Designing a minibinder for the BTB domain of Kelch-like protein 17

The target is the BTB domain of human Kelch-like protein 17.

Target sequence: CDIVLHVAAKEIRAHKVVLASCSPYFHAMFTNEMSESRQTHVTLHDIDPQALDQLVQFAYTAEIVVGE

Starting binder: SRIKLTKFKDSLLRMLRRVFKVAYDNRGLSVKEQIALVRAEADAETDAIIAMAGDSKKDIADIRALGRMVRKITIQFIRALQ

All structures and outcomes here are computed predictions, and none has been confirmed by experiment.

Problem: What happens when the starting binder, the initial parent sequence, takes Arg2 to Val in its strand and Lys21 to Ile in helix 1?

Solution: The pair is computed to be neutral, and the parent sequence stays. Ile21 rests against target Pro24, but Val2 gives up the salt bridge to target Glu63. The strand also trades backbone hydrogen bonds with target Ile64 and Val66 for bonds with Glu68, so gains and losses may cancel.

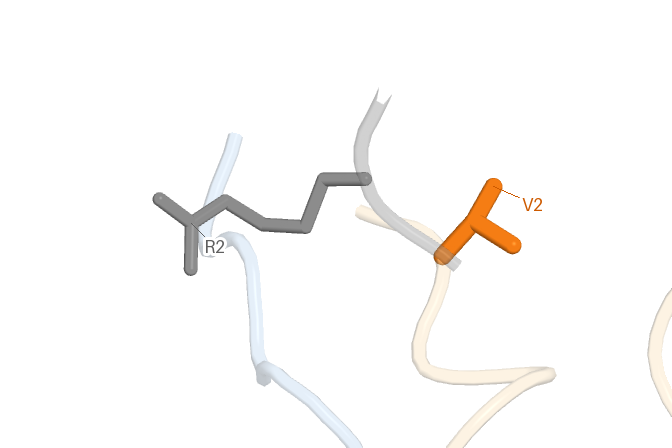
Arg2 to Val, with the old binder laid onto the new pose, the old side chain gray and the new one orange; target residues, blue in close-ups, are too distant to draw here. In every panel, a dashed line is a polar contact in that particular model; the description keeps to bonds found in a majority of the models.

Problem: How does Ile3 to Phe, in the strand, fare?

Solution: It matches the parent sequence in silico and is not kept. Phe3 still touches target Val66 but loses its packing and backbone bond with Ile64. New contacts, including binder Thr6 with target Glu68, may compensate.

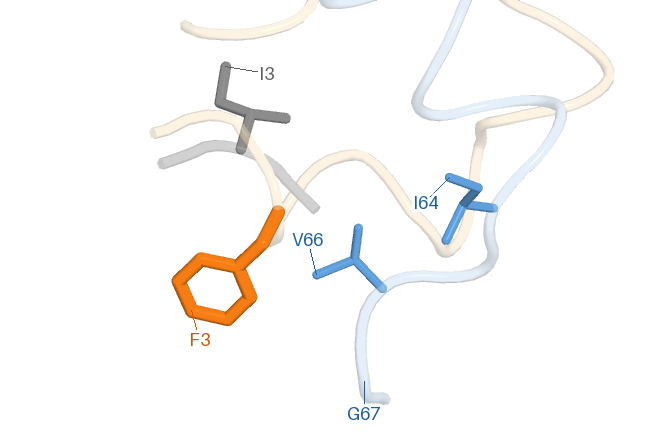
Ile3 to Phe, with target Ile64, Val66 and Gly67.

Problem: What does Gln76 to Lys do in helix 3?

Solution: This change is computed to be highly unfavorable and is dropped. Gln76 hydrogen-bonds to the backbone of target Asp48. A neutral amide may suit that spot better than a charged amine, but the mutant has no reliable modelled placement against which to check this.

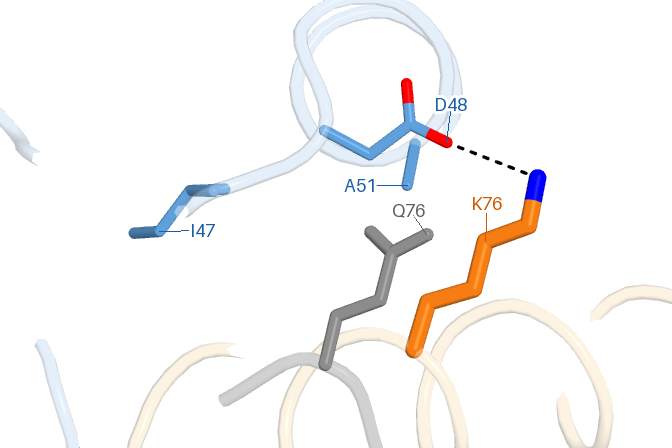
Gln76 to Lys, with target Ile47, Asp48 and Ala51.

Problem: What follows from Ser1 to His in the strand and Leu5 to Val in the adjoining loop?

Solution: The mutant slightly underperforms in silico and is set aside. His1 keeps the backbone bond to target Val66, and Val5, like leucine, only grazes target Ala62. The contacts do not explain the decline.

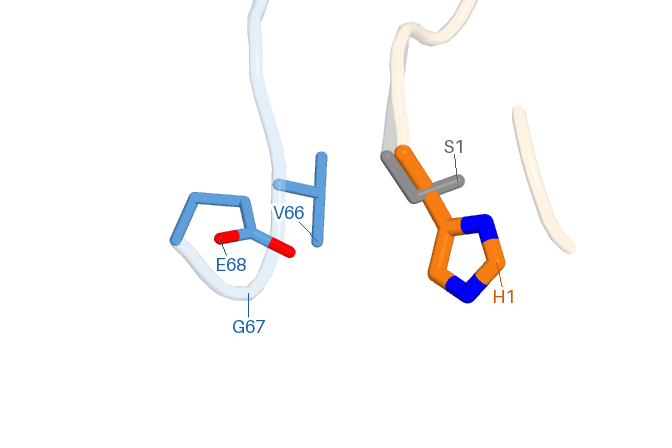
Ser1 to His, with target Val66, Gly67 and Glu68.

Problem: Does Leu16 to Ile, in helix 1, matter?

Solution: It is expected to enhance affinity, and the mutant becomes the parent sequence. Leu16 lies against target Cys22 and Leu55, whereas Ile16 meets Leu55 and Phe58. Branching nearer the backbone probably fits this hydrophobic patch better. Binder Arg17 also gains a hydrogen bond to the backbone of target Ser21.

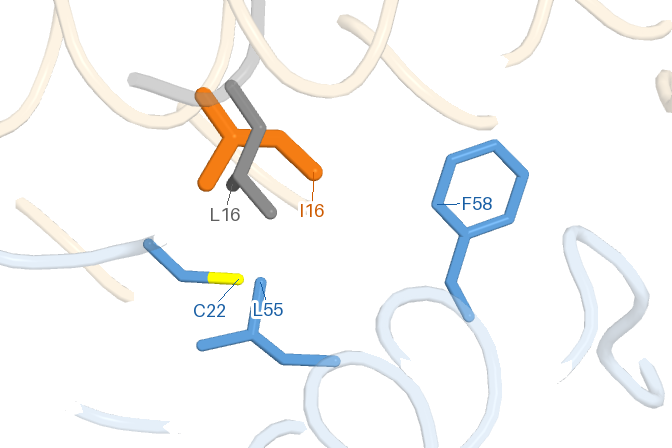
Leu16 to Ile, with target Cys22, Leu55 and Phe58.

Problem: What is the effect of Met69 to Leu in helix 3?

Solution: The mutant far outperforms the parent sequence in silico and replaces it. Met69 contacts target Gln54 and Leu55, while Leu69 sits against Ala51 and Gln54. The shorter, less flexible leucine may settle more neatly on this target helix. Elsewhere, binder Leu5 reaches target Phe58, and binder Gln76 reaches target Ile47.

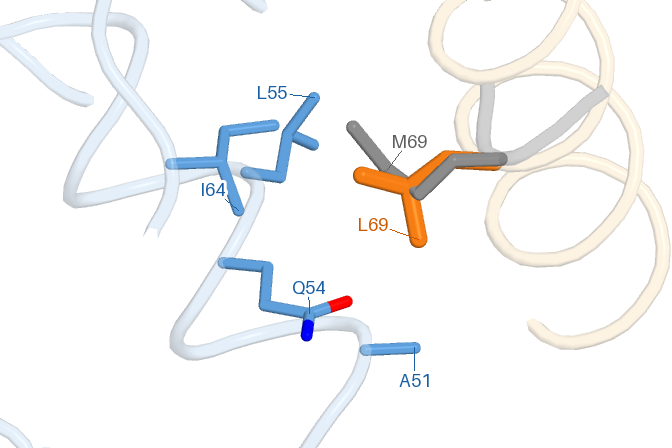
Met69 to Leu, with target Ala51, Gln54, Leu55 and Ile64.

Problem: How does helix 3 respond to Ile73 to Val together with Ile78 to Val?

Solution: The pair is computed to be slightly favorable and is carried forward. Val73 keeps target Ala51 and Leu52 and adds Leu55, which binder Leu69 and Val70 now touch too. Position 78 only brushes target Tyr25 either way. Smaller side chains may let the helix nestle closer, though neither change can be credited alone.

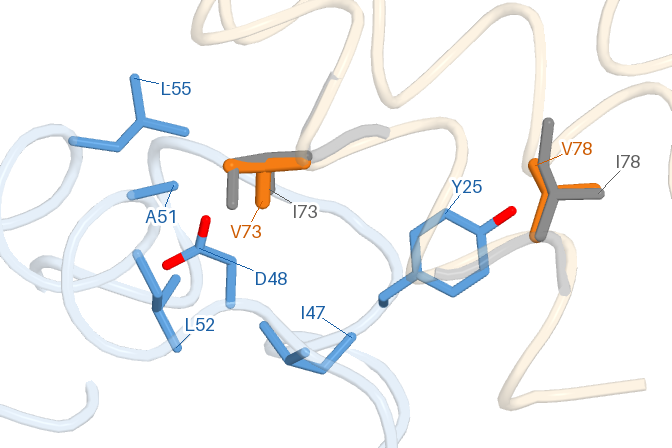
Ile73 to Val and Ile78 to Val, with target Tyr25, Ala51, Leu52 and Leu55 among the residues drawn.

Problem: What comes of Lys4 to Asn in the strand?

Solution: Predicted affinity is about the same, so Lys4 stays. Both side chains lie against target Glu63, and asparagine adds a hydrogen bond to it. That bond may merely make up for losing a positive charge beside the acid.

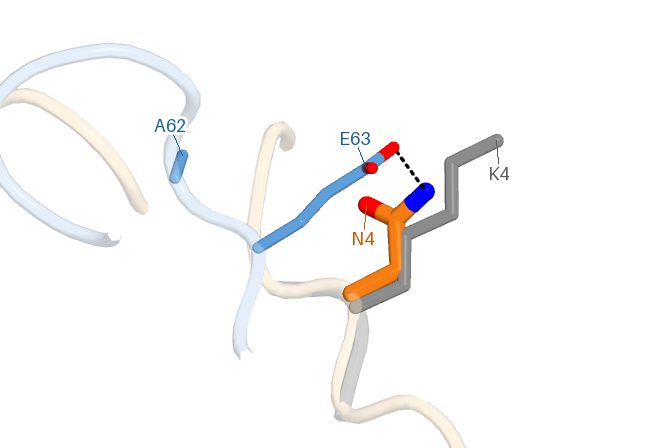
Lys4 to Asn, with target Ala62 and Glu63.

Problem: What if Thr6 to Ile, in the loop after the strand, accompanies Phe77 to Leu in helix 3?

Solution: Together they are expected to reduce affinity sharply, and neither is kept. Phe77 spans target Tyr25, Phe26 and Ile47, but Leu77 reaches only Ile47, and binder Phe20 loses target Tyr25 as well. Position 6 remains peripheral. Lost aromatic packing is a plausible cause, although the changes are not separated.

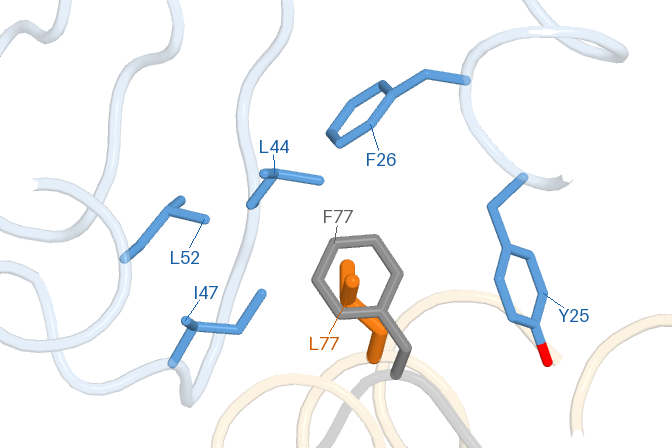
Phe77 to Leu, with target Tyr25, Phe26, Leu44, Ile47 and Leu52.

Problem: How do Tyr24 to Trp in helix 1 and Gln76 to Arg in helix 3 fare together?

Solution: The mutant underperforms by a wide margin in silico and is discarded. In the parent sequence, Tyr24 covers target Pro24, Tyr25 and Ala28, while Gln76 touches target Ile47 and bonds to the Asp48 backbone. The mutant cannot be placed with confidence. Its result echoes Gln76 to Lys, suggesting trouble with a long cation there, but the bulky tryptophan may contribute.

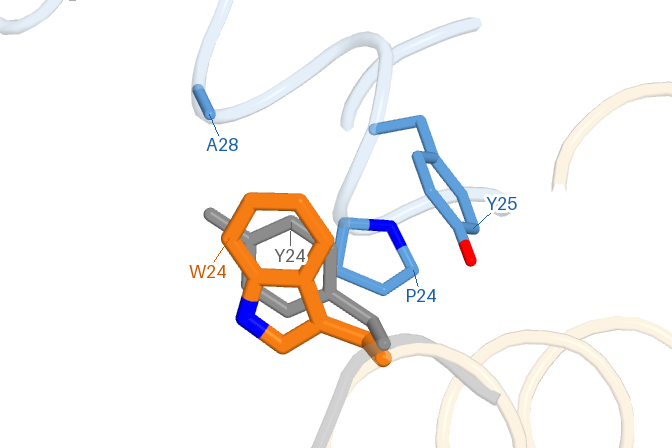
Tyr24 to Trp, with target Pro24, Tyr25 and Ala28.

Problem: What results from Arg2 to Ile in the strand plus Leu12 to Gly in helix 1?

Solution: The combination is computed to be favorable and enters the parent sequence. Ile2 leans on target Glu63 in place of the salt bridge, and Gly12 gives up most of leucine's contact with target Phe58. Meanwhile binder Ile16, Arg17 and Leu66 gain target Cys22, Ser21 and Ile64, respectively. A small resettling may outweigh the losses, but which change drives it is unknown.

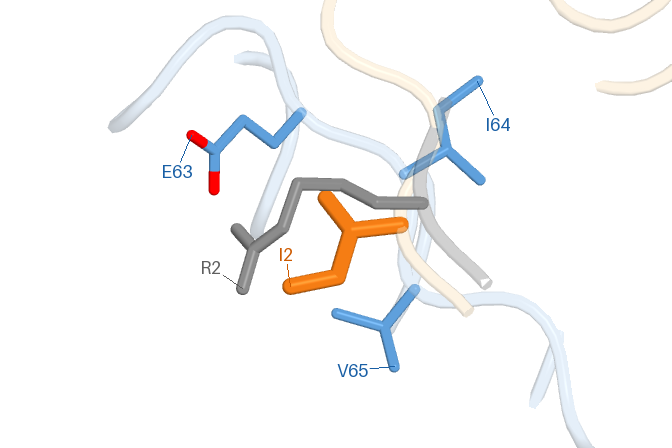
Arg2 to Ile, with target Glu63, Ile64 and Val65.

Problem: What do Lys9 to Leu and Lys21 to Leu do in helix 1?

Solution: They are expected to reduce affinity, so both lysines stay. Leu9 keeps target Ala62 and adds Phe58, and Leu21 closes on target Pro24. However, binder Leu13, Ile16 and Arg17 lose target Phe58, Cys22 and Ser21, respectively. The new hydrophobic contacts seem to come at the expense of existing ones.

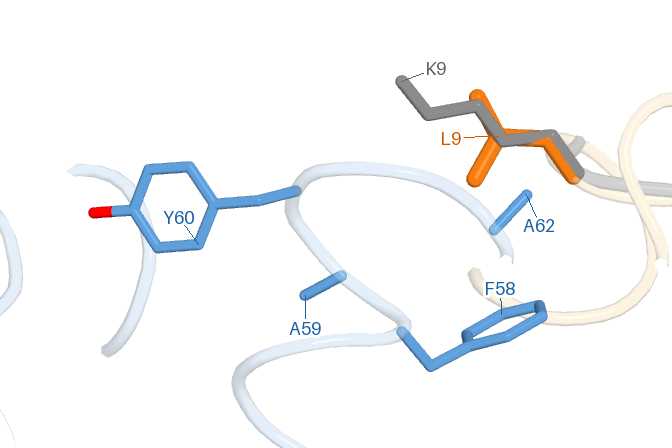
Lys9 to Leu, with target Phe58, Ala59, Tyr60 and Ala62.

Problem: How does Phe20 to Thr, in helix 1, compare with the parent sequence?

Solution: It underperforms in silico and is dropped. Phe20 bridges target Ser23, Pro24, Tyr25 and Leu55. Thr20 retains only Pro24 of these, while hydrogen-bonding to the backbone of target Cys22. A small polar group apparently cannot replace the broad ring.

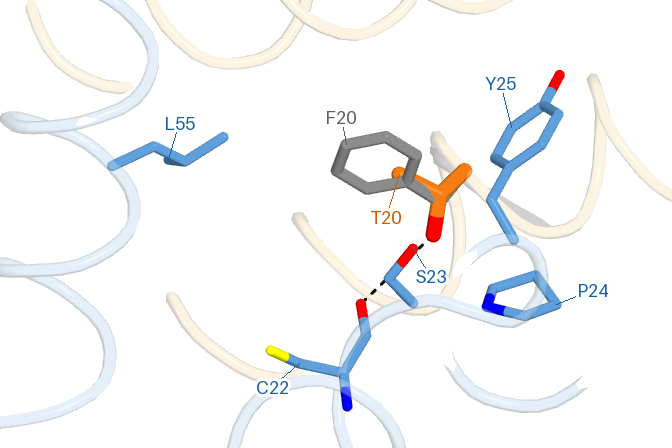
Phe20 to Thr, with target Cys22, Ser23, Pro24, Tyr25 and Leu55.

Problem: What about Ala23 to Trp, also in helix 1?

Solution: This is computed to be slightly unfavorable, and Ala23 remains. Either residue touches target Tyr25, but with tryptophan present, binder Phe20 loses target Pro24, Tyr25 and Leu55. The added bulk may displace its neighbor one turn away.

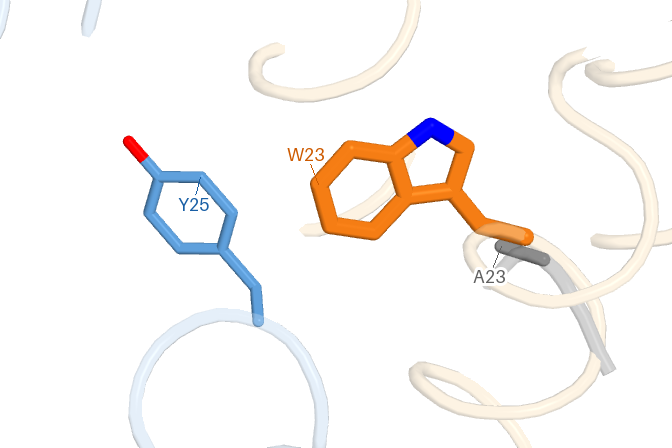
Ala23 to Trp, with target Tyr25.

Problem: What does Tyr24 to His do in helix 1?

Solution: The change is expected to reduce affinity and is not adopted. His24 keeps target Pro24 and Tyr25 but misses Ala28, and binder Phe20 loses target Pro24. The smaller, more polar ring probably covers this surface less well.

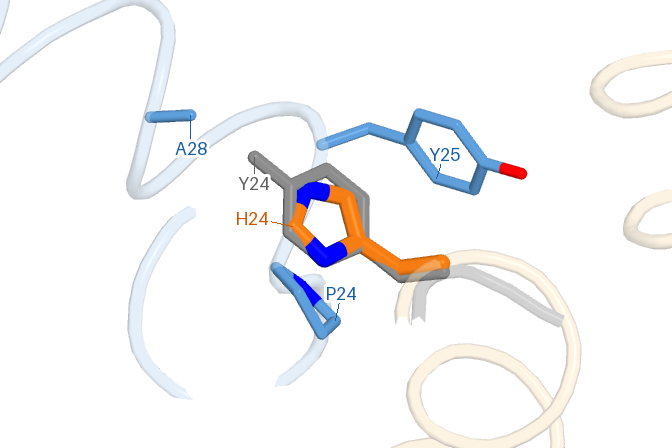
Tyr24 to His, with target Pro24, Tyr25 and Ala28.

Problem: How does Lys72 to Tyr, in helix 3, turn out?

Solution: The mutant is about level in silico, leaving the parent sequence in place. Both residues contact target Asp48 and Ala51, and tyrosine replaces the salt bridge to Asp48 with a hydrogen bond. Either polar interaction appears adequate.

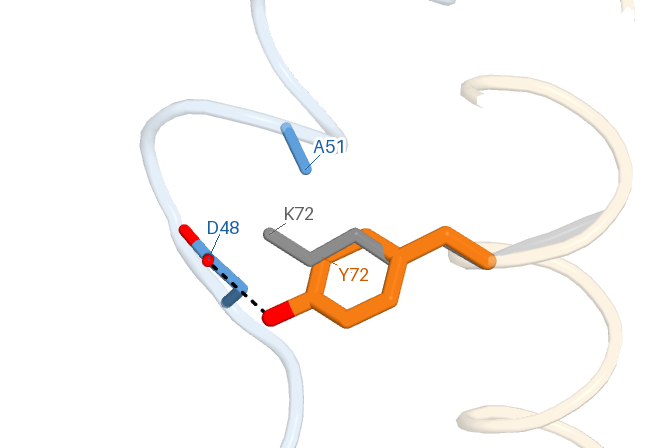
Lys72 to Tyr, with target Asp48 and Ala51.

Problem: What happens with Arg17 to Val in helix 1 and Leu69 to Ala in helix 3?

Solution: The pair is computed to be strongly unfavorable and is discarded. Val17 keeps target Cys22 but loses Ser21. Leu69 by now reaches target Ala51, Gln54, Leu55 and Ile64, whereas Ala69 misses Gln54 and Ile64. Shortening probably thins the packing of both helices, with each change's share unresolved.

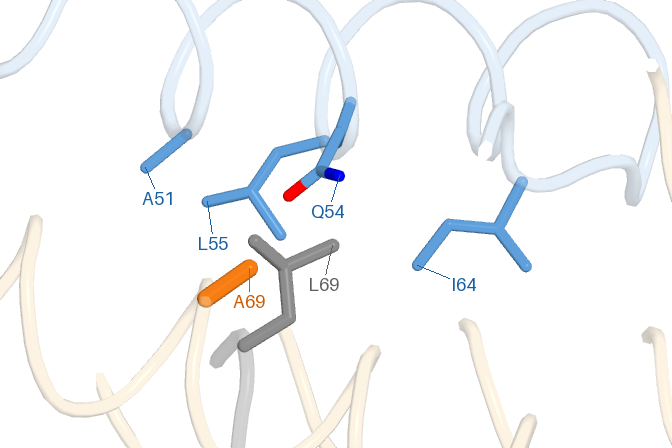
Leu69 to Ala, with target Ala51, Gln54, Leu55 and Ile64.

Problem: What is the effect of Ser1 to Leu in the strand with Ala80 to Asn in helix 3?

Solution: In silico the mutant underperforms, and it is set aside. Leu1 keeps the backbone bond to target Val66 and adds packing there. Asn80 bonds to the backbone of target Asp46, which alanine only skims. Binder Arg17 trades its packing against target Ser21 and Cys22 for a hydrogen bond, but the contacts give no clear reason for the decline.

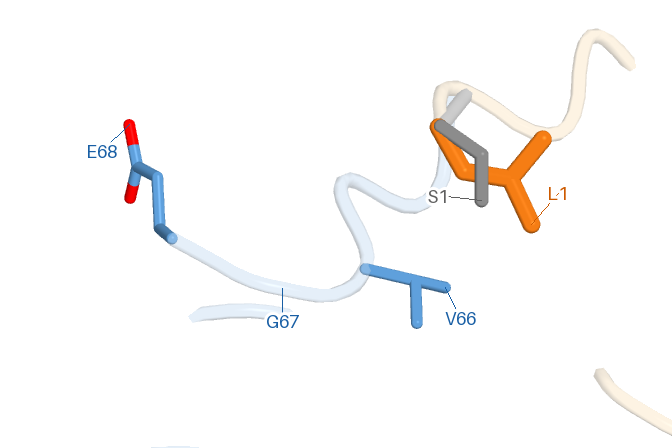
Ser1 to Leu, with target Val66, Gly67 and Glu68.

Problem: Does Tyr24 to Phe, in helix 1, matter?

Solution: It is computed to be neutral, and Tyr24 stays. Phe24 covers target Pro24, Tyr25 and Ala28 just as tyrosine does. Alongside the histidine result, this suggests that the six-membered ring matters and the hydroxyl is dispensable.

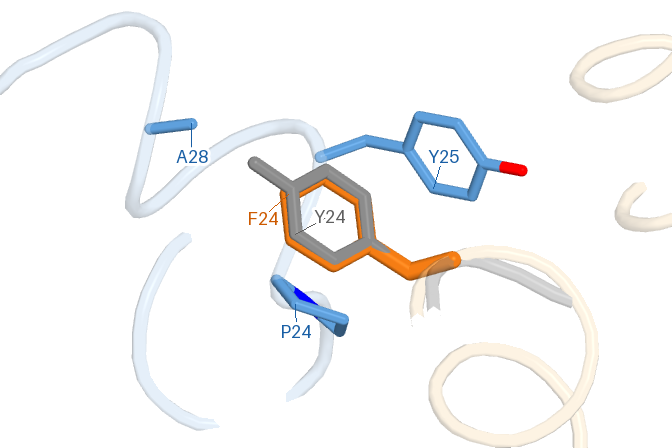
Tyr24 to Phe, with target Pro24, Tyr25 and Ala28.

The best design overall carries Arg2 to Ile, Leu12 to Gly, Leu16 to Ile, Met69 to Leu, Ile73 to Val and Ile78 to Val. It far outperforms the starting binder in silico, and its interface is predicted with confidence.

Final binder: SIIKLTKFKDSGLRMIRRVFKVAYDNRGLSVKEQIALVRAEADAETDAIIAMAGDSKKDIADIRALGRLVRKVTIQFVRALQ

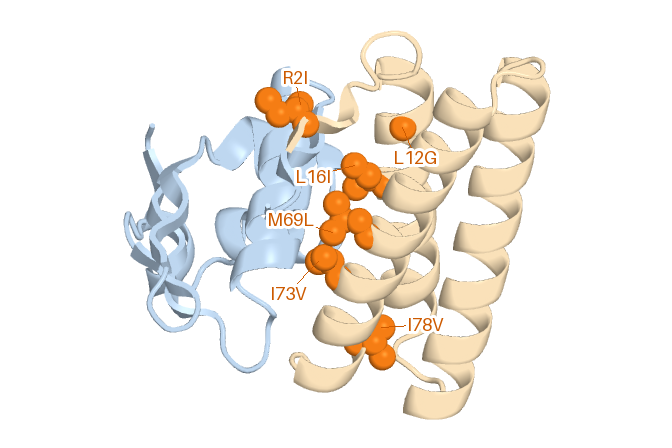
The final complex, with the target pale blue, the binder pale orange and side chains that differ from the start as orange spheres.

For this target, the predictions favor closely fitted aliphatic side chains over the surface formed by its Ala51, Leu55 and Phe58. On the binder, that means isoleucine at 16, leucine at 69 and, more tentatively, valine at 73. Around target Tyr25 they favor aromatic rings: phenylalanine at binder position 20, tyrosine or phenylalanine at 24, and probably phenylalanine at 77. Beside target Asp48 they favor glutamine at binder position 76 and accept lysine or tyrosine at 72. The binder's strand pairs through its backbone with target Ile64 and Val66 and tolerates several different side chains.

The predictions argue against lysine, and possibly arginine, at binder position 76, against smaller polar residues at 20 or 24, and mildly against tryptophan at 23. Shrinking 69 or 77 also looks risky, though each is seen only alongside another change. An added contact is no guarantee of better predicted affinity, especially when neighboring residues lose their packing.